# Side-chain replacements in a minibinder against D,D-heptose 1,7-bisphosphate phosphatase

The target is D,D-heptose 1,7-bisphosphate phosphatase from Bacteroidota.

Target sequence: MKSTKPYSTLFLDRDGVINKQRPHDYVKSPDEFIFLDGVLEALELLSPLFDHIVIVTNQRGVGKGVMSRETLEEIHASMLATIALHGGRIDKVYVCTATSDSHKSRKPNIGMALQAKQDFPDIDFSTSFMAGDSISDMLFAKNAGITGIFIGNKYGPGEISKTLYQAHYSDLLSFAQAFFL

Starting binder sequence: DEFEEIVELIIRAFMGNDKEEEILREAAKEAMKFLEKNGKGASPKDRRELLREALKELLKRFREALRKQ

All structures and binding effects described here are computed, not measured.

## 1. Mutant M15->F/R52->Q/L66->I

In the starting binder, loop residue M15 rests on target V93, while R52 and L66 of helix 3 touch target L85 and E70, respectively. The mutant is predicted to be neutral and is not kept. F15 moves onto target R69, L72, E73 and V95, Q52 stays on L85, and I66 adds E74. Broader contact does not by itself raise predicted affinity.

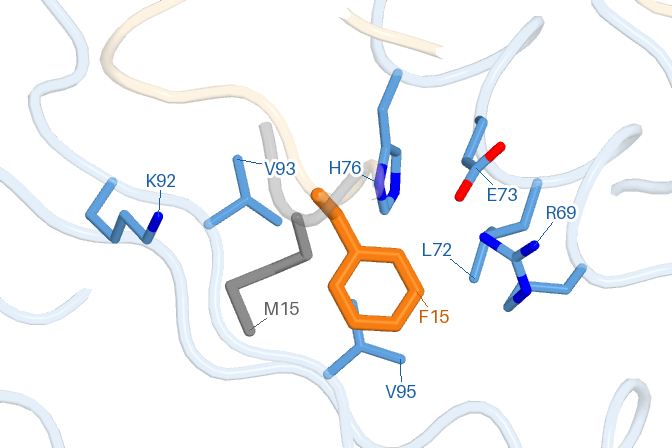
Binder M15->F near target R69, L72, E73 and V95, with the old side chain gray, the new one orange and target residues blue. These views use one predicted model apiece and draw its polar contacts as dashes; the text follows the consensus of the predictions, so the two can differ.

## 2. Mutant I6->T/F14->W/N17->R

Binder I6 and F14, in helix 1, lie against target A84 and E73; loop residue N17 grazes target R69. Predicted affinity is far lower, with no reliable bound structure. Threonine's polarity, tryptophan's bulk or repulsion between the two arginines could each be responsible.

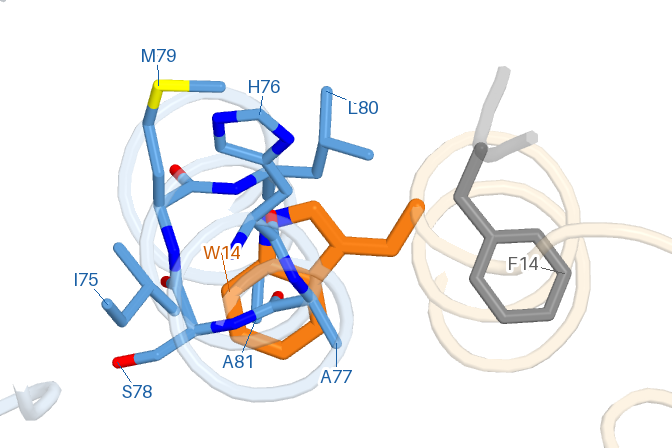
Binder F14->W, overlaid on the earlier pose, near target H76, A77 and L80.

## 3. Mutant I10->V/R12->Q/E20->P

Binder I10 contacts target L80 and A81, and R12 skims target D91 and K92. In helix 2, binder E20 forms a salt bridge with target R69 but lies near the like-charged E70. The calculation strongly disfavors this mutant and cannot place it with confidence. Proline may distort helix 2, although the other replacements may also contribute.

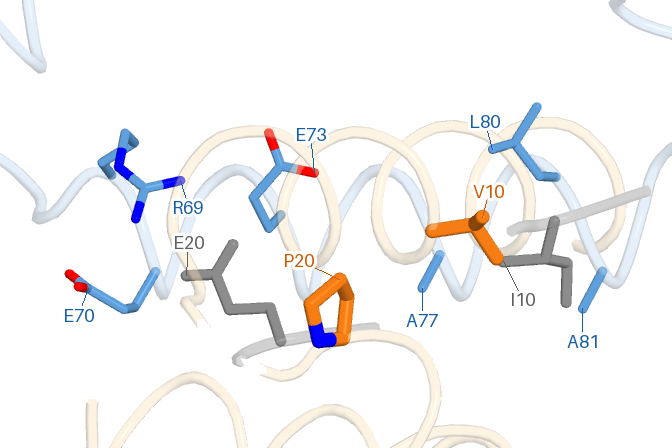
Binder E20->P and I10->V, overlaid on the earlier pose, near target R69, E70, L80 and A81.

## 4. Mutant L51->Q/L66->I/R67->Y

In binder helix 3, L51 touches target L85, L66 touches target E70, and R67 pairs with target E74. The modelled interaction gets much weaker, and no dependable pose emerges. Since mutant 1 tolerates I66, the likelier causes are a polar glutamine beside L85 or the removal of the charge facing E74.

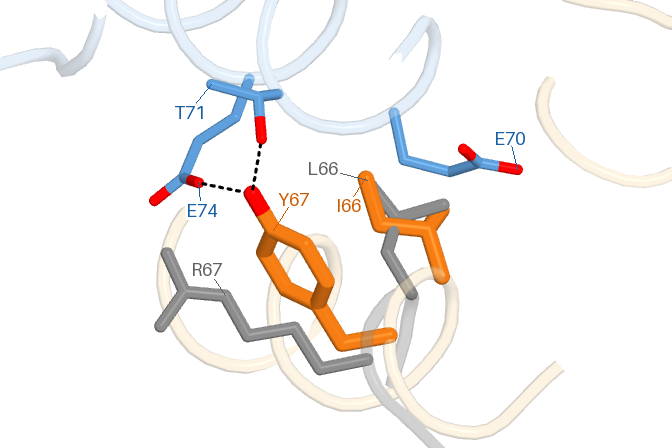
Binder R67->Y and L66->I near target E70, T71 and E74.

## 5. Mutant L9->Q/I10->V/R52->I

Binder L9 only brushes target A84, I10 sits on target L80 and A81, and R52 lies on target L85. The combination is predicted to be beneficial and becomes the best design so far. Q9 lightly touches target A84, G88 and R89, V10 adds A77, and I52 stays on L85. Valine may fit this alanine-rich surface more closely, and isoleucine may suit the nonpolar L85, but their effects cannot be separated. V10 evidently need not cause the loss seen in mutant 3.

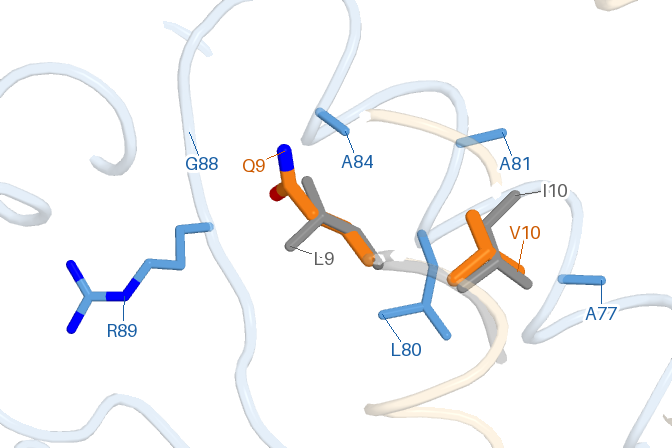
Binder I10->V and L9->Q near target A77, L80, A81, A84 and G88.

## 6. Mutant F62->N/R63->M/L66->R

Binder F62 covers target A77, R63 lies along target E74, and L66 makes slight contact with target E70 and E74. Predicted affinity falls sharply, and the binding mode is unresolved. Losing the ring over A77 and the positive charge beside E74 are both plausible causes.

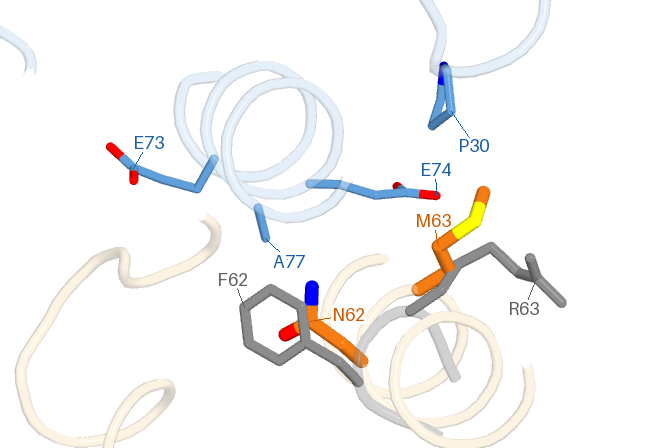
Binder R63->M and F62->N, overlaid on the earlier pose, near target E73, E74 and A77.

## 7. Mutant M15->Q/E57->I/R63->K

Binder M15 now touches target K92, R63 touches target E74, and E57 has no persistent partner on the target. The calculation favors the mutant, which replaces mutant 5 as the best design so far. Q15 shifts to target V95, K63 remains on E74, and I57 stays out of the interface, while binder F14 leaves target E73. These contacts do not clearly explain the gain.

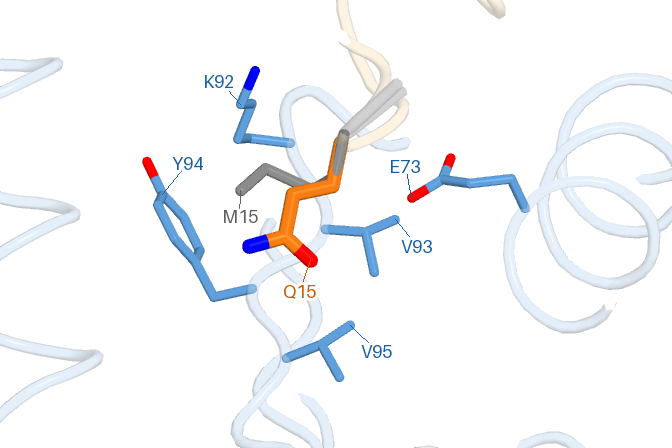
Binder M15->Q near target K92, V93 and V95.

## 8. Mutant I6->V/E22->R/P44->R

Binder I6 spans target A81, A84 and L85, whereas E22 and P44 make no lasting target contact. The mutant is predicted to be deleterious. V6 keeps A81 and A84 but no longer reaches L85, and binder Q9 settles on A84. Neither arginine engages the target. The shorter side chain at position 6 is the visible suspect, though indirect effects remain possible.

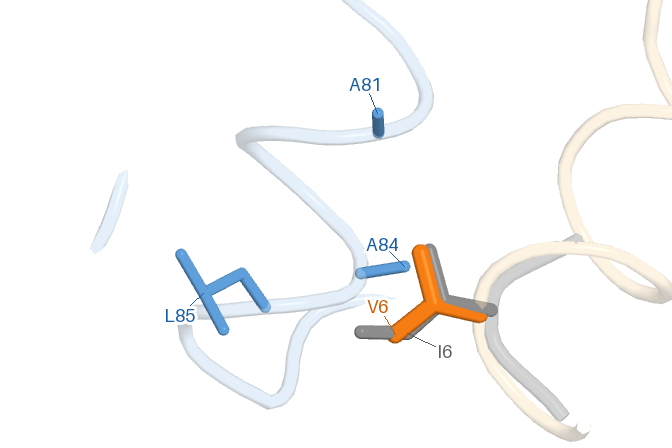
Binder I6->V near target A81, A84 and L85.

## 9. Mutant A13->I/R48->T/L55->M

Binder A13 nestles against target L80 and I90, with a backbone-to-backbone hydrogen bond to V93. Binder R48 and L55 both touch target L85, and R48 also hydrogen-bonds to its backbone. The modelled interaction is far weaker, without a trustworthy pose. A branched residue at position 13 may hold the backbones apart, and the L85 contacts may suffer too.

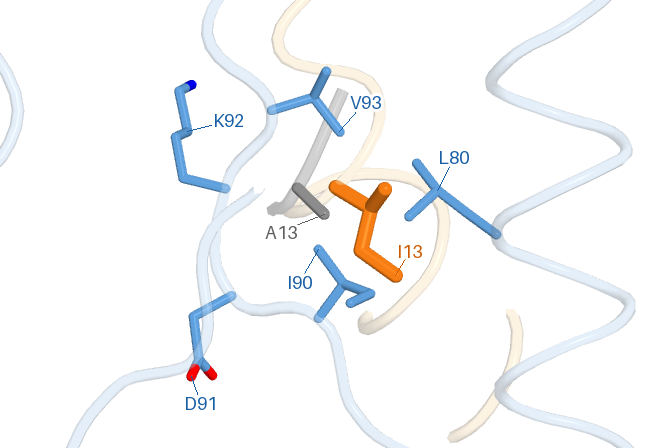
Binder A13->I, overlaid on the earlier pose, near target L80, I90 and V93.

## 10. Mutant R12->Q/F62->Y/K63->E

Binder R12 grazes target D91 and K92, F62 rests on target A77, and K63 on target E74. Predicted affinity is much lower. Q12 and Y62 keep the old contacts, binder L66 gains E74, and binder Q15 loses target V95. E63 places a negative charge beside E74, so repulsion is a likely contributor, perhaps with the loss of arginine near D91.

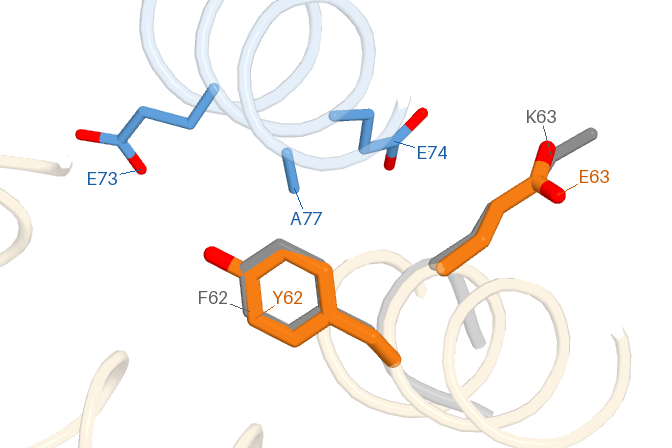
Binder F62->Y and K63->E near target E73, E74 and A77.

## 11. Mutant Q9->K/A13->I/K63->R

Binder Q9 skims target A84, G88 and R89; A13 meets target L80, I90 and V93; and K63 touches target E74. The mutant is predicted to be strongly deleterious, with no credible docked structure. Arginine at position 63 is compatible with earlier designs. The recurrence of I13 from mutant 9 suggests crowding, although K9 might also be repelled by R89.

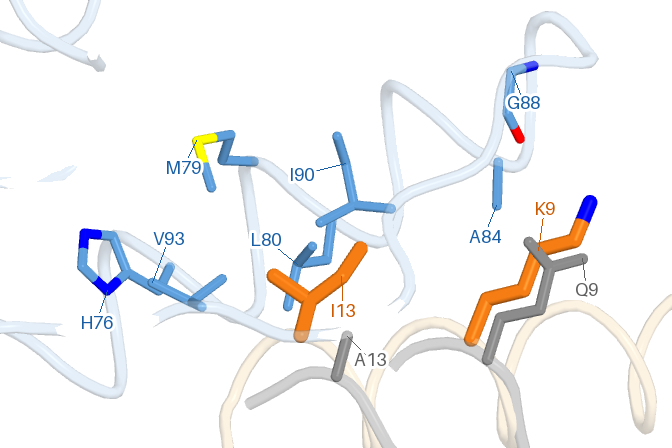
Binder A13->I and Q9->K, overlaid on the earlier pose, near target L80, G88, I90 and V93.

## 12. Mutant E20->N/L59->Q/R67->K

Binder E20 pairs with target R69, close to the acidic E70 and E73. Binder L59 covers target A77 and S78, and R67 forms a salt bridge with target E74. This mutant is heavily disfavored by the calculation. N20 hydrogen-bonds to E73 and binder F14 gains E73 and A77, but Q59 loses A77 and K67 loses E74. Binder Q15 and I52 also lose their partners. Helix 3 probably needs its nonpolar cover, its salt bridge, or both.

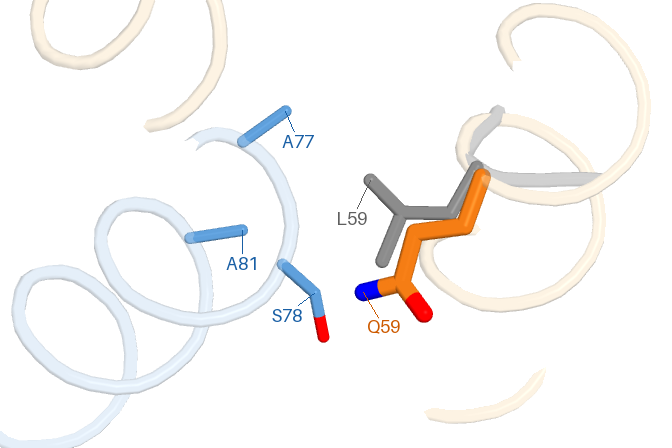
Binder L59->Q near target A77, S78 and A81.

## 13. Mutant F14->Y/Q15->H/L55->M

Binder F14 makes a backbone hydrogen bond to target K92, Q15 touches target V95, and L55 touches target L85. The modelled interaction gets weaker. Y14 lies on target E73 and H15 keeps V95, while M55 moves from L85 to A81. Binder I52 also leaves L85, and I6 leaves A81. Looser packing on this hydrophobic patch may account for the decline.

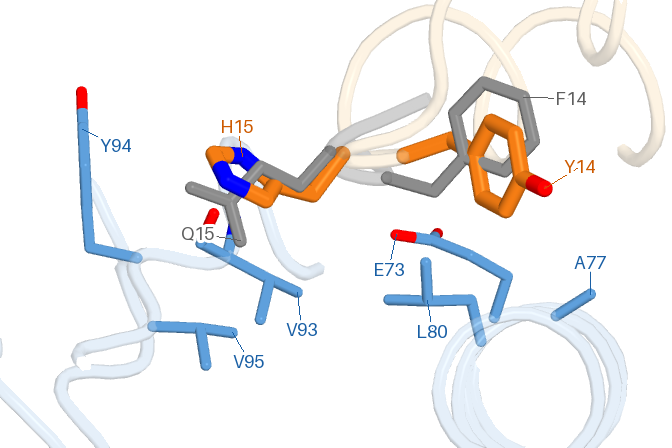
Binder Q15->H and F14->Y near target E73, L80 and V95.

## 14. Mutant I6->N/Q9->F/Q15->I

Binder I6 lies across target A81, A84 and L85, Q9 brushes target A84, G88 and R89, and Q15 contacts target V95. Predicted affinity drops steeply, and the binder cannot be positioned reliably. Asparagine is poorly suited to a nonpolar patch, an inference consistent with mutants 2 and 8, though none changes position 6 alone.

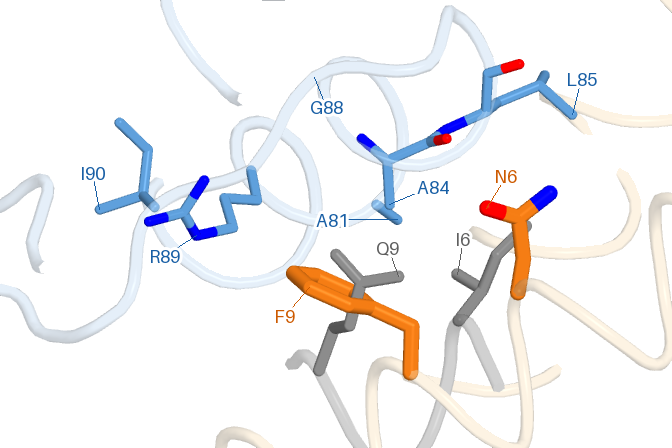
Binder I6->N and Q9->F near target A81, A84, L85 and G88.

## 15. Mutant Q15->E/E20->A/I52->K

Binder Q15 rests on target V95 and I52 on target L85; E20 pairs with target R69 near E70 and E73. The calculation disfavors the combination. E15 makes a backbone hydrogen bond to target K92, A20 has no steady contact, and K52 scarcely reaches L85. Binder F14 gains E73 and A77 and N17 bonds to E73, but A13 loses its backbone bond to target V93. That loss may outweigh the gains.

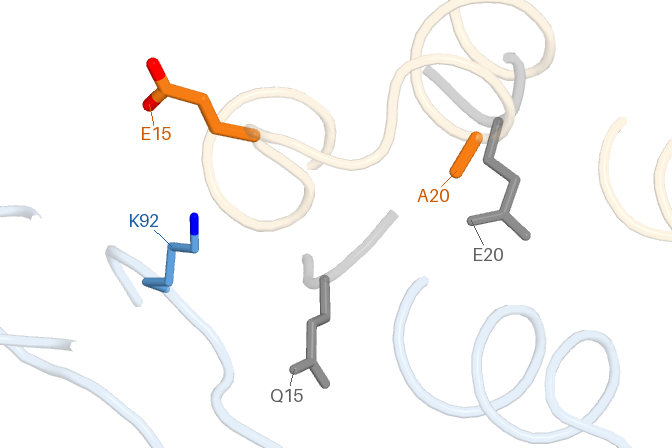
Binder Q15->E and E20->A, with the old binder overlaid on the new pose and target K92 drawn.

## 16. Mutant G16->H/R48->N/L55->Y

Binder G16, in the loop, grazes target E73. Binder R48 and L55 flank target L85, with R48 bonding to its backbone. The mutant is predicted to be highly deleterious and yields no convincing pose. Tyrosine may crowd L85, asparagine may fall short of it, or the loop may need glycine's flexibility.

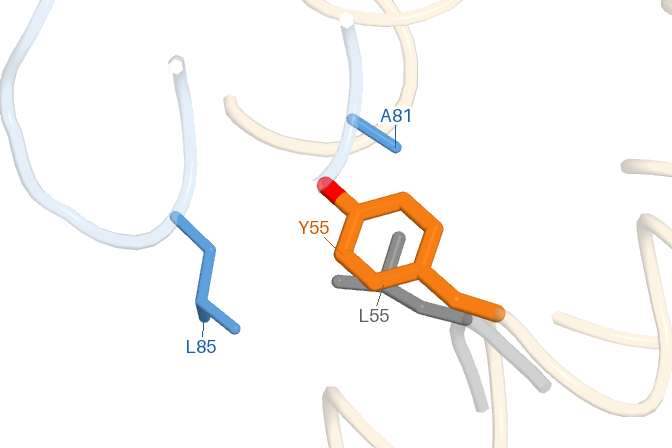
Binder L55->Y, overlaid on the earlier pose, near target A81 and L85.

## 17. Mutant L59->F/K63->R/L66->I

Binder L59 contacts target A77 and S78, K63 contacts target E74, and L66 contacts target E70. Predicted affinity is about the same, so mutant 7 remains the best design so far. F59 extends to target A81 and R63 forms a salt bridge with E74, but I66 retreats from E70. Binder F62 shifts from A77 to E74, F14 gains A77, and Q15 trades target V95 for the V93 backbone. These rearrangements may roughly cancel.

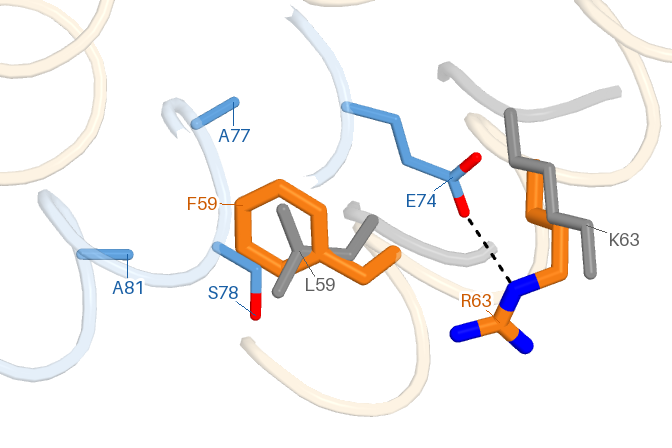
Binder L59->F and K63->R near target E74, A77, S78 and A81.

## 18. Mutant E5->R/E20->A/A31->G

Binder E5, in helix 1, and A31, in helix 2, have no steady target contact. Binder E20 pairs with target R69 while lying near E70 and E73. The modelled interaction gets stronger, and all three replacements are kept. R5 hydrogen-bonds to the backbone of target A84, while A20 and G31 stay clear of the target. Binder Q9 packs on A84 and bonds to the G88 backbone, and R12 forms a salt bridge with target D91. Binder Q15 leaves V95, I52 leaves L85, and R48 loses its hydrogen bond.

Firmer anchoring of helix 1 and reduced acidic repulsion are plausible reasons. A20 also occurs in the disfavored mutant 15, so it is no guarantee of improvement.

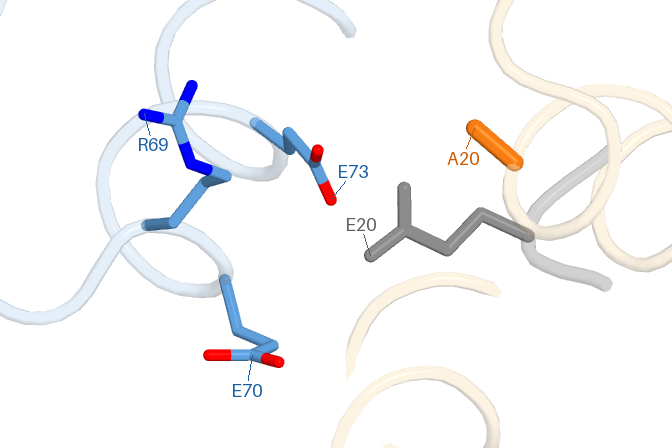
Binder E20->A near target R69, E70 and E73.

## The resulting design

Mutant 18, which inherits the replacements of mutants 5 and 7, is the best overall. Its interface is modelled with confidence, and its predicted affinity is far higher than that of the starting binder.

Final binder sequence: DEFERIVEQVIRAFQGNDKAEEILREAAKEGMKFLEKNGKGASPKDRRELLIEALKILLKRFKEALRKQ

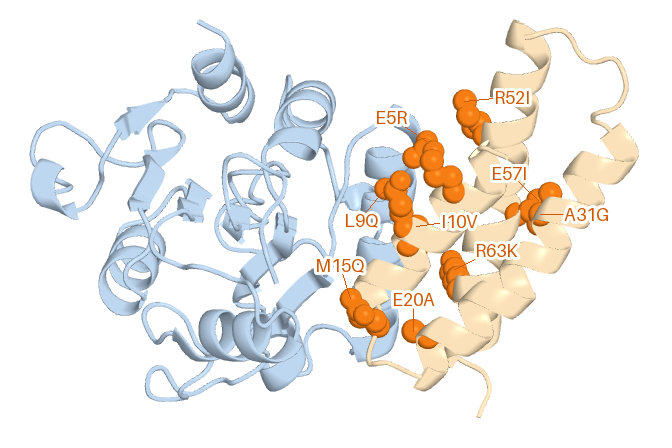
The final complex, with the target pale blue, the binder pale orange and side chains that differ from the start as orange spheres.

## What the predictions favor

Because replacements come in groups, preferences at single positions are inferences. The predictions favor nonpolar cover of the target helix bearing A77, L80, A81, A84 and L85. Binder I6, V10 and F14 supply it from helix 1, and L51, L55, L59 and F62 from helix 3. Position 59 also tolerates phenylalanine. Position 13 appears to need a small residue, allowing its backbone to bond with target V93.

Around this core, the calculation favors polar side chains: binder R5 and Q9 for the backbone of target A84 and G88, R12 for target D91, and Q15 and N17 for target K92 and E73. Target E74 is best met with positive charge, from lysine or arginine at binder position 63 and arginine at 67. The salt bridge from binder position 20 to target R69 is dispensable.

The changes to avoid, on these predictions, are polar residues at binder positions 6, 51, 59 and 62, shortening of I6, added bulk at 13, replacement of L55, and negative charge facing target E74.